Scientist: The target is a DUF1573 domain-containing protein from Cytophagales, possibly just one domain of it: MRLISSLFIISVFAFSCEQNGPSDKKETNPKTDTSAISASVIPADTANLPKFSFQESEFDFGQIKEGDVVKHTFKFTNTGKTNLVISDARGSCGCTIPSYPKEPIAPGAEGTIDVQFNSKNKTGVNQKFVSIVANTYPEVSSISIKATVEAKDASTGPLAH

The starting design is an 82-residue minibinder: SPKRRVHLFLLRDDDDPNTVYANIRIVGPNGRVRVWKFWGSLEEALRILEEKVRGSEEGIRRVREAIERIKNHLPVFVVFDI

Structure prediction before any mutation:
Amino acid sequence: MRLISSLFIISVFAFSCEQNGPSDKKETNPKTDTSAISASVIPADTANLPKFSFQESEFDFGQIKEGDVVKHTFKFTNTGKTNLVISDARGSCGCTIPSYPKEPIAPGAEGTIDVQFNSKNKTGVNQKFVSIVANTYPEVSSISIKATVEAKDASTGPLAH
Amino acid sequence: SPKRRVHLFLLRDDDDPNTVYANIRIVGPNGRVRVWKFWGSLEEALRILEEKVRGSEEGIRRVREAIERIKNHLPVFVVFDI
Repeated sequence: MRLISSLFIISVFAFSCEQNGPSDKKETNPKTDTSAISASVIPADTANLPKFSFQESEFDFGQIKEGDVVKHTFKFTNTGKTNLVISDARGSCGCTIPSYPKEPIAPGAEGTIDVQFNSKNKTGVNQKFVSIVANTYPEVSSISIKATVEAKDASTGPLAH
Repeated sequence: SPKRRVHLFLLRDDDDPNTVYANIRIVGPNGRVRVWKFWGSLEEALRILEEKVRGSEEGIRRVREAIERIKNHLPVFVVFDI
């Protein structure tokens, strides 16, 4: 109910009024529960859940120099029948920082995951994952970046023999 | 008795295997939601997560199981009642 005539001072409390009461569509095991893999089937009631469809699930920055901060945008479409809501996204290290839309993504609509990689102290071959938690099945989706990080200080090469 | 639903997400740091990210979301029987998100050591994460599910033997068991599973470097996402 909207209280339009409420004049002052009355703060609108930020309630997390999530529309809840799921019909227990998750009474089967989540995907990350590997103990159920041998007996698992996709529950039939997942057909109405939203679905990520990424244009690409992995991006290679190629060779970069240590200390570089690089960014890539992953595009996806919600190919499901209901709104897609992302509740969290995290990189597999503090060096990898995702950004995700906070608004629901309607069926057929696009969204993006922006990923930043900080290569400081990451010399060598790197693959870092971003885990995305959403109202999908499975609830955790994964995308990744790669980079080959060249040391920026090469003062002690093999010529020091 | 009314139950609270827990959504627990864990992610291990690739470069420091003793560091985890945790997101624990608890939905009460009245629909009230509380969320905690943090980075910490495995030991610290276990202590904090056990505190959030304090009073539930099932909650303690599931948190301990999740912490053991995260040692295998795959993300953990589980849902359970307490």

How does it sit?

Colleague: Its strands lie against strands and loops of the target. Binder Phe9 packs on target Ser131 and Val133, Phe77 on target Val133, Glu139 and Val140, and Leu11 on target Arg90 and Ser92. Binder Tyr21 and Asn23 hydrogen-bond to target Asp88, while Lys37 sits near the like-charged target Arg90. In a binder loop, Asp14 hydrogen-bonds to target Ser92, and Asp15 forms salt bridges with target Lys122 and Lys128. All structures and binding effects here are computed, not measured.

Scientist: With that design as the reference, what does Tyr21Arg do?

Colleague: It gives a far poorer predicted binder, with no reliable placement on the target. Tyr21, in the second strand, both packs against and hydrogen-bonds to target Asp88 and Arg90. Arginine could pair with the aspartate, but it removes the ring and probably repels target Arg90.

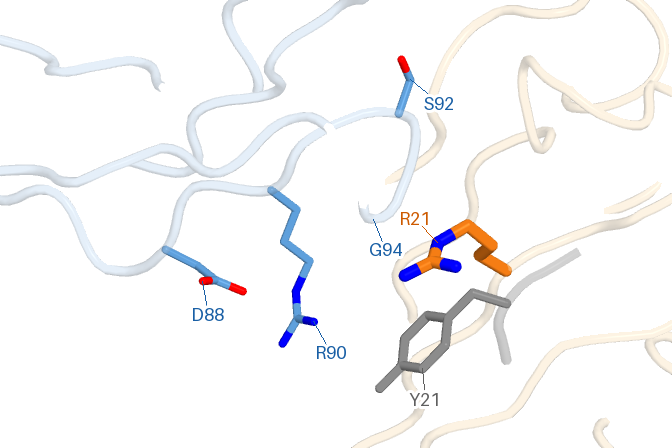
Tyr21Arg near target Asp88, Arg90 and Ser92, with the old side chain gray, the new one orange and target residues blue. Each close-up shows one of several predicted models, with close polar atoms joined by dashes; the discussion ignores those that don't recur across predictions.

Scientist: What about Phe9Met/Val33Leu/Phe77Arg?

Colleague: That underperforms in silico and binds in a different pose. Both phenylalanines give up their packing on target Val133. Met9 only grazes target Arg90, while Arg77 packs on target Ile37 and brings its positive charge near that same arginine. Binder position 33 makes no steady contact either way. Losing the rings is a plausible cause, though the substitutions come together.

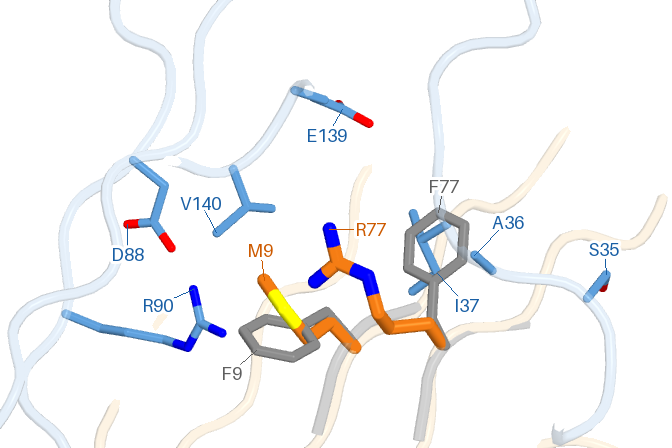
Phe77Arg and Phe9Met with target Ile37, Arg90 and Val140, the old binder laid onto the new pose.

Scientist: And Val33Phe alone?

Colleague: It is computed to be unfavorable. Neither side chain at this third-strand position holds a contact with the target, yet the pose changes. The contacts don't explain the loss.

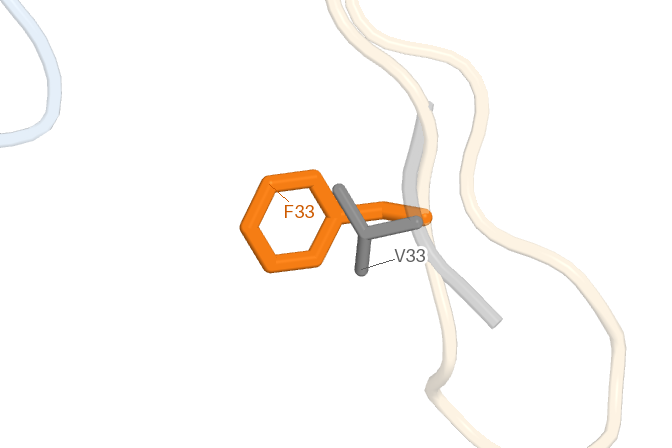
Val33Phe, the old binder laid onto the new pose, with no target residue close enough to draw.

Scientist: How does His7Asn/Leu11Phe/Lys37His fare?

Colleague: It underperforms badly in silico, and no dependable pose emerges. His7 has no steady contact to lose, and replacing Lys37 removes a like charge near target Arg90, which would ordinarily help. That casts suspicion on the first strand's Leu11, whose place against target Arg90 and Ser92 may not suit a rigid ring.

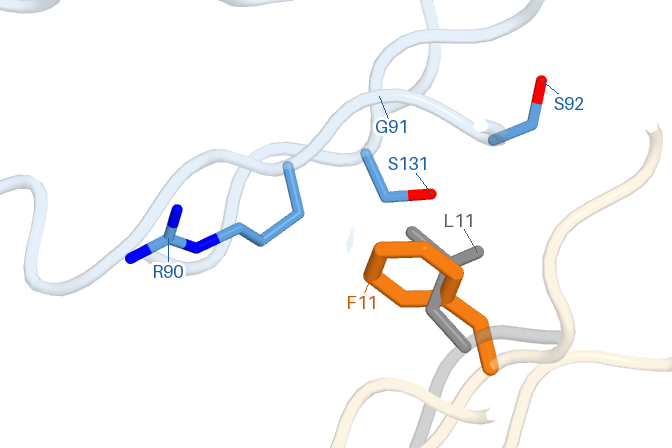
Leu11Phe near target Arg90, Gly91 and Ser92, the variant laid onto the earlier pose.

Scientist: What happens with Arg25Gly?

Colleague: The result is a poorer predicted binder, in another pose. Binder position 25 has no lasting target contact before or after. Glycine tends to destabilize strands, so it may loosen the second strand, which also carries Tyr21 and Asn23.

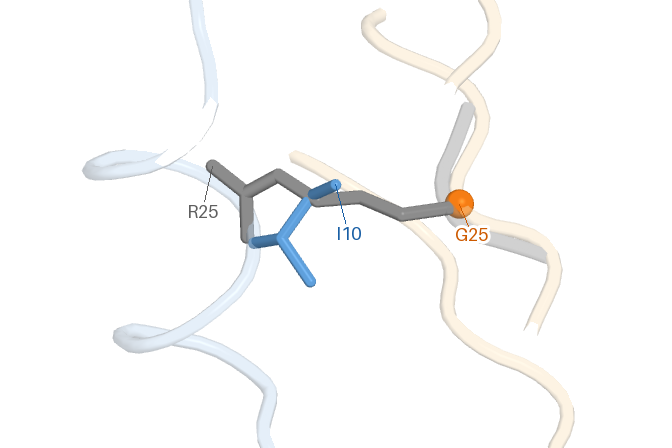
Arg25Gly with target Ile10, the old binder laid onto the new pose.

Scientist: And Leu74Tyr?

Colleague: This step outperforms in silico and becomes the reference. Leu74, in a binder loop, has no steady partner, whereas tyrosine packs on target Thr28 as the pose shifts. The longer side chain probably gains by reaching new surface, and its hydroxyl suits a partly exposed edge.

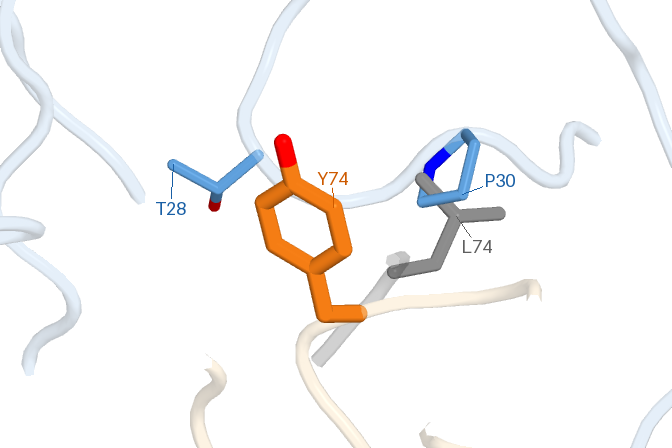
Leu74Tyr with target Thr28 and Pro30, the old binder laid onto the new pose.

Scientist: What does Leu11Phe/Arg61Tyr/His73Asn do to that reference?

Colleague: It is computed to be strongly unfavorable, leaving the binding mode uncertain. In the reference, Leu11 packs on target Arg90 and the loop residue His73 on target Lys31, while Arg61, in the second helix, has no steady contact. Leu11Phe again accompanies a large loss, but again with other substitutions.

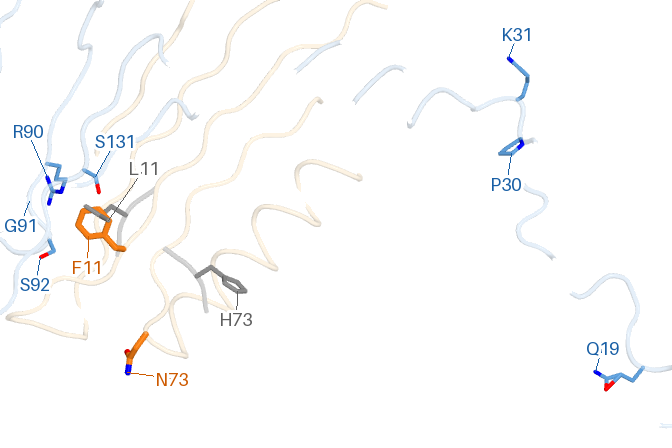
Leu11Phe and His73Asn with target Lys31, Arg90 and Ser92.

Scientist: What about Arg69Tyr?

Colleague: That makes a poorer predicted binder. The pose changes, but neither arginine nor tyrosine at this second-helix position keeps hold of the target, so the contacts offer no explanation.

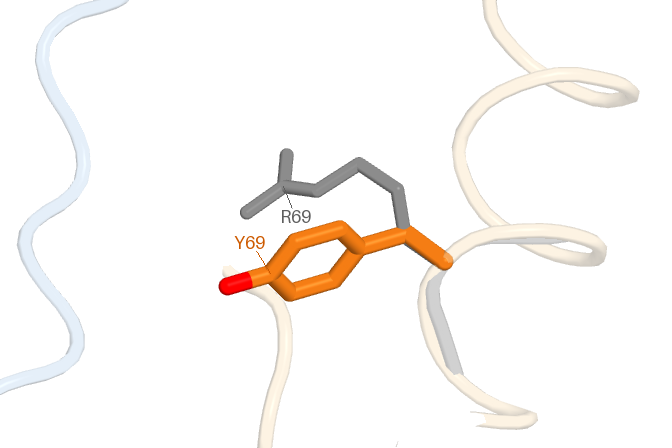
Arg69Tyr, the old binder laid onto the new pose, with no target residue within drawing range.

Scientist: And Asp14Met?

Colleague: It is computed to be roughly neutral, so Asp14 stays. Methionine keeps the backbone-to-backbone hydrogen bond and packing with target Ser92, but loses aspartate's additional hydrogen bond there and its salt bridge with target Lys128. As the pose shifts, binder Phe9 gains packing on target Asp88, and binder Asp13 packs on target Cys93 and hydrogen-bonds to the backbone of target Gly94. These gains may offset the losses, and the backbone bond needs no particular side chain.

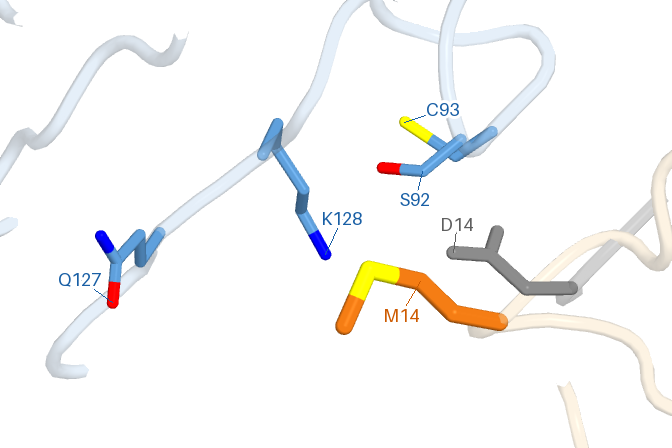
Asp14Met with target Ser92, Cys93 and Lys128.

Scientist: How does Arg12His/Arg69Ile/His73Asp compare?

Colleague: It underperforms in silico, with a shifted pose. Binder position 12 only brushes target Ser92 either way, and position 69 still lacks a partner. The visible loss is His73's packing on target Lys31. Aspartate might seem a match for that lysine but makes no steady contact, which may account for part of the drop.

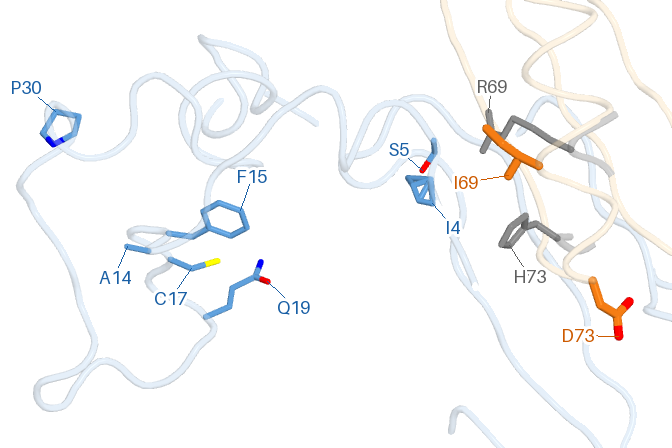
His73Asp and Arg69Ile with target residues including Phe15, Gln19 and Pro30.

Scientist: What about Asn23His/Phe77Leu/Phe80Trp?

Colleague: It is a much poorer predicted binder and sits differently. Asn23's hydrogen bond to target Asp88 disappears, with histidine packing on target Val133 instead. In the fourth strand, Leu77 keeps target Val140 but loses Val133 and Glu139, suggesting that it covers this patch less well than a ring. Binder position 80 contributes no steady contact in either form. Either loss could matter.

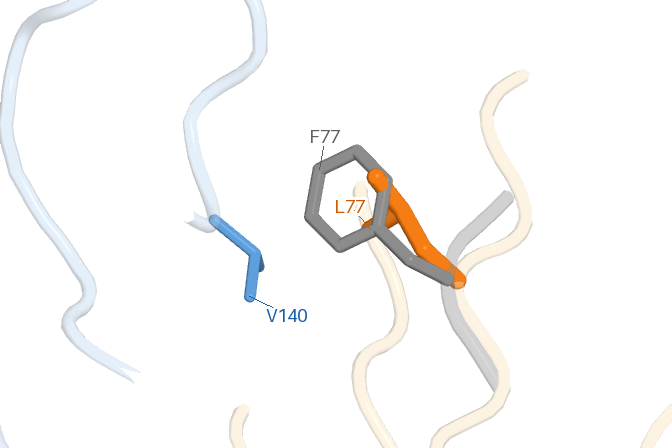
Phe77Leu with target Val140, the old binder laid onto the new pose.

Scientist: And Arg69Tyr/Pro75Val/Val79Ala?

Colleague: The combination is computed to be favorable and becomes the reference. The pose shifts, but the contacts say little about why it gains. Tyr69 has no steady partner, binder position 75 skims target Ser131 and Val140 as before, and position 79 trades a faint touch on target Glu139 for one on target Asn20. Valine may regularize the fourth strand by restoring the backbone NH that proline lacks. Since Arg69Tyr alone is unfavorable, its companions evidently matter, though neither is isolated.

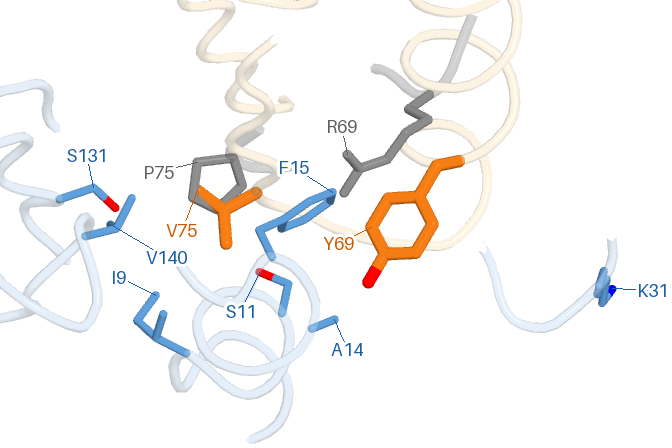
Pro75Val and Arg69Tyr with target residues including Lys31, Ser131 and Val140.

Scientist: What does Arg5Tyr/Phe9Met/Arg62His do?

Colleague: It underperforms by a wide margin in silico, without a trustworthy pose. Neither binder arginine has a steady target contact, so the likeliest cause is Phe9Met. Flexible methionine may be unable to replace a flat ring against target Ser131 and Val133, consistent with its earlier appearance.

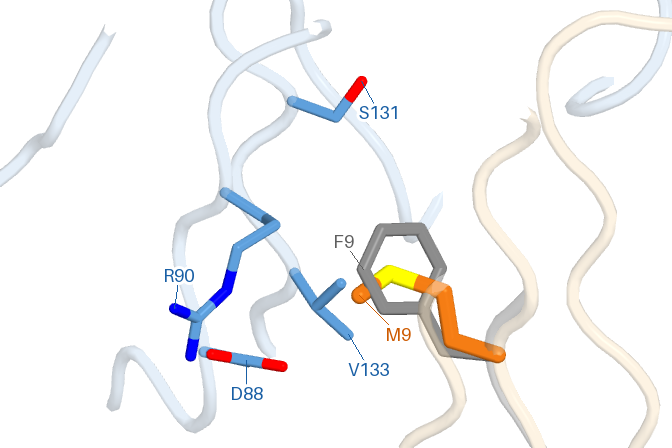
Phe9Met near target Arg90, Ser131 and Val133, the variant laid onto the earlier pose.

Scientist: And Leu11Ile/Phe77Arg/Phe80Lys?

Colleague: This is a far poorer predicted binder whose placement is unresolved. It replaces Leu11, which packs on target Arg90, and puts a charge where Phe77 covers target Val133, Glu139 and Val140. Arginine might suit the glutamate, but hardly the valines. Phe80 has no steady target contact, though lysine there could affect the binder's fold. The effects can't be separated.

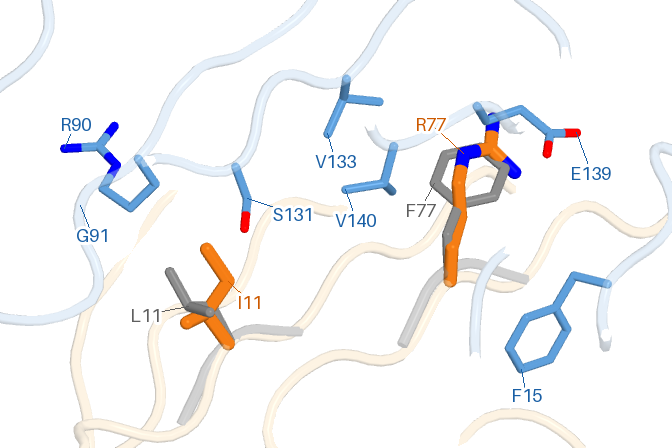
Phe77Arg and Leu11Ile near target Arg90, Val133 and Val140, the variant laid onto the earlier pose.

Scientist: How about Asp13Glu/Asn30Asp/Gly40Ala?

Colleague: It gives a better predicted binder, and the reference takes on all three substitutions. In the binder's loop, Glu13 touches target Ser92 and Cys93 as lightly as aspartate does, while binder positions 30 and 40 have no steady contacts. With a shift in pose, binder Leu11 regains packing on target Ser92, and binder Asp15 loses its salt bridge with target Lys128. The benefit looks indirect, perhaps from alanine stiffening the third strand.

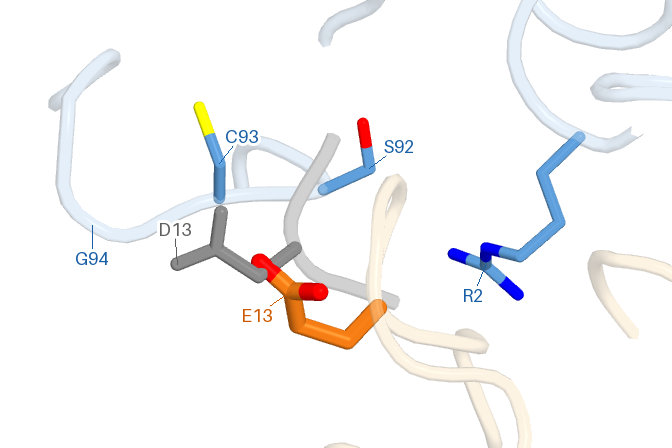
Asp13Glu with target Ser92, Cys93 and Gly94.

Scientist: What happens with Arg12Asn/Glu13Asp/Glu65Arg?

Colleague: It is computed to be highly unfavorable. Binder positions 12 and 13 keep their marginal contacts around target Ser92, but Glu65, in the second helix, packs on target Ile37 and Arg65 does not. The pose shifts, costing the packing of binder Phe9 on target Val140 and Leu11 on target Ser92, along with Asp14's salt bridge to target Lys31. Losing the helix contact may unsettle the wider interface, though Glu65Arg isn't isolated.

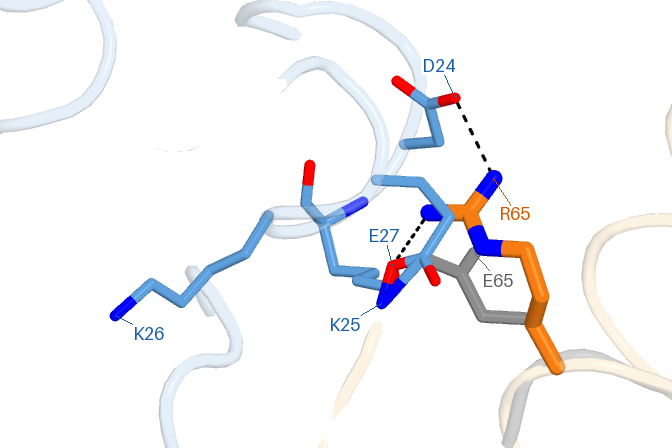
Glu65Arg with target Asp24, Lys25, Lys26 and Glu27, the old binder laid onto the new pose.

Scientist: And Tyr69Glu?

Colleague: It underperforms in silico, so tyrosine stays. In this reference, Tyr69 packs on target Ala36 and Ile37, nonpolar partners that suit a ring better than a carboxylate. Glutamate makes no steady contact, and as the pose shifts, binder Val75 loses target Thr32 and Thr34, and Val76 loses target Ile37. Tyrosine thus seems useful once this target loop lies within reach, which it doesn't for Arg69Tyr alone.

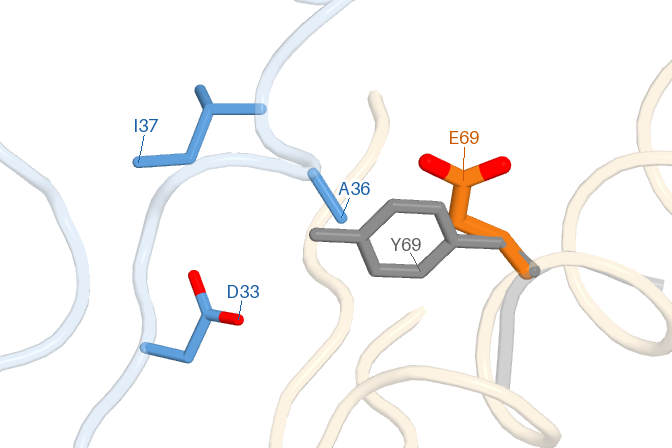
Tyr69Glu with target Asp33, Ala36 and Ile37.

Scientist: Which design comes out best overall?

Colleague: The one carrying Asp13Glu/Asn30Asp/Gly40Ala/Arg69Tyr/Leu74Tyr/Pro75Val/Val79Ala, a far better predicted binder than the start, with a confidently modelled interface: SPKRRVHLFLLREDDDPNTVYANIRIVGPDGRVRVWKFWASLEEALRILEEKVRGSEEGIRRVREAIEYIKNHYVVFVAFDI

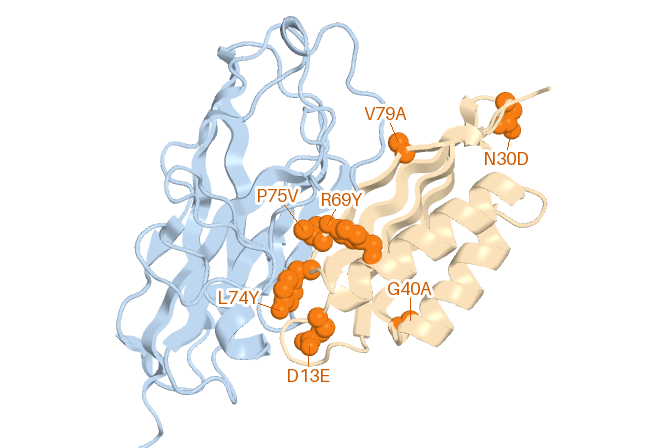
The whole final complex, target pale blue and binder pale orange, with side chains that differ from the start as orange spheres.

Scientist: So what does this target want from a binder?

Colleague: The predictions favor keeping the central strand contacts: aromatic rings at binder positions 9 and 77 over target Val133 and Val140, and leucine at 11 against target Arg90 and Ser92. Tyr21 has direct support from a single substitution, while evidence for the others comes from combinations. Target Asp88 takes hydrogen bonds from binder Tyr21 and Asn23 and a salt bridge from binder Lys37, with binder Trp39 packing nearby on target Arg90 and Ser92. The binder's acidic Asp14 and Asp15 meet target lysines, although position 14 tolerates methionine, keeping its backbone bond to target Ser92.

They also favor extending the interface along the target loop from Pro30 to Ser40. Binder Tyr74 packs on target Pro30 and Lys31, Val75 on target Thr32 and Thr34, and Glu65, Tyr69, Val76 and Val78 gather around target Ile37. Binder Ala79 adds a backbone hydrogen bond to target Ser40.

The predictions argue against arginine at binder position 21, glutamate in place of a well-packed Tyr69, glycine at 25, and combinations that replace Phe9, Leu11 or Phe77. Even positions without a target contact need care, since changing them can alter the modelled pose.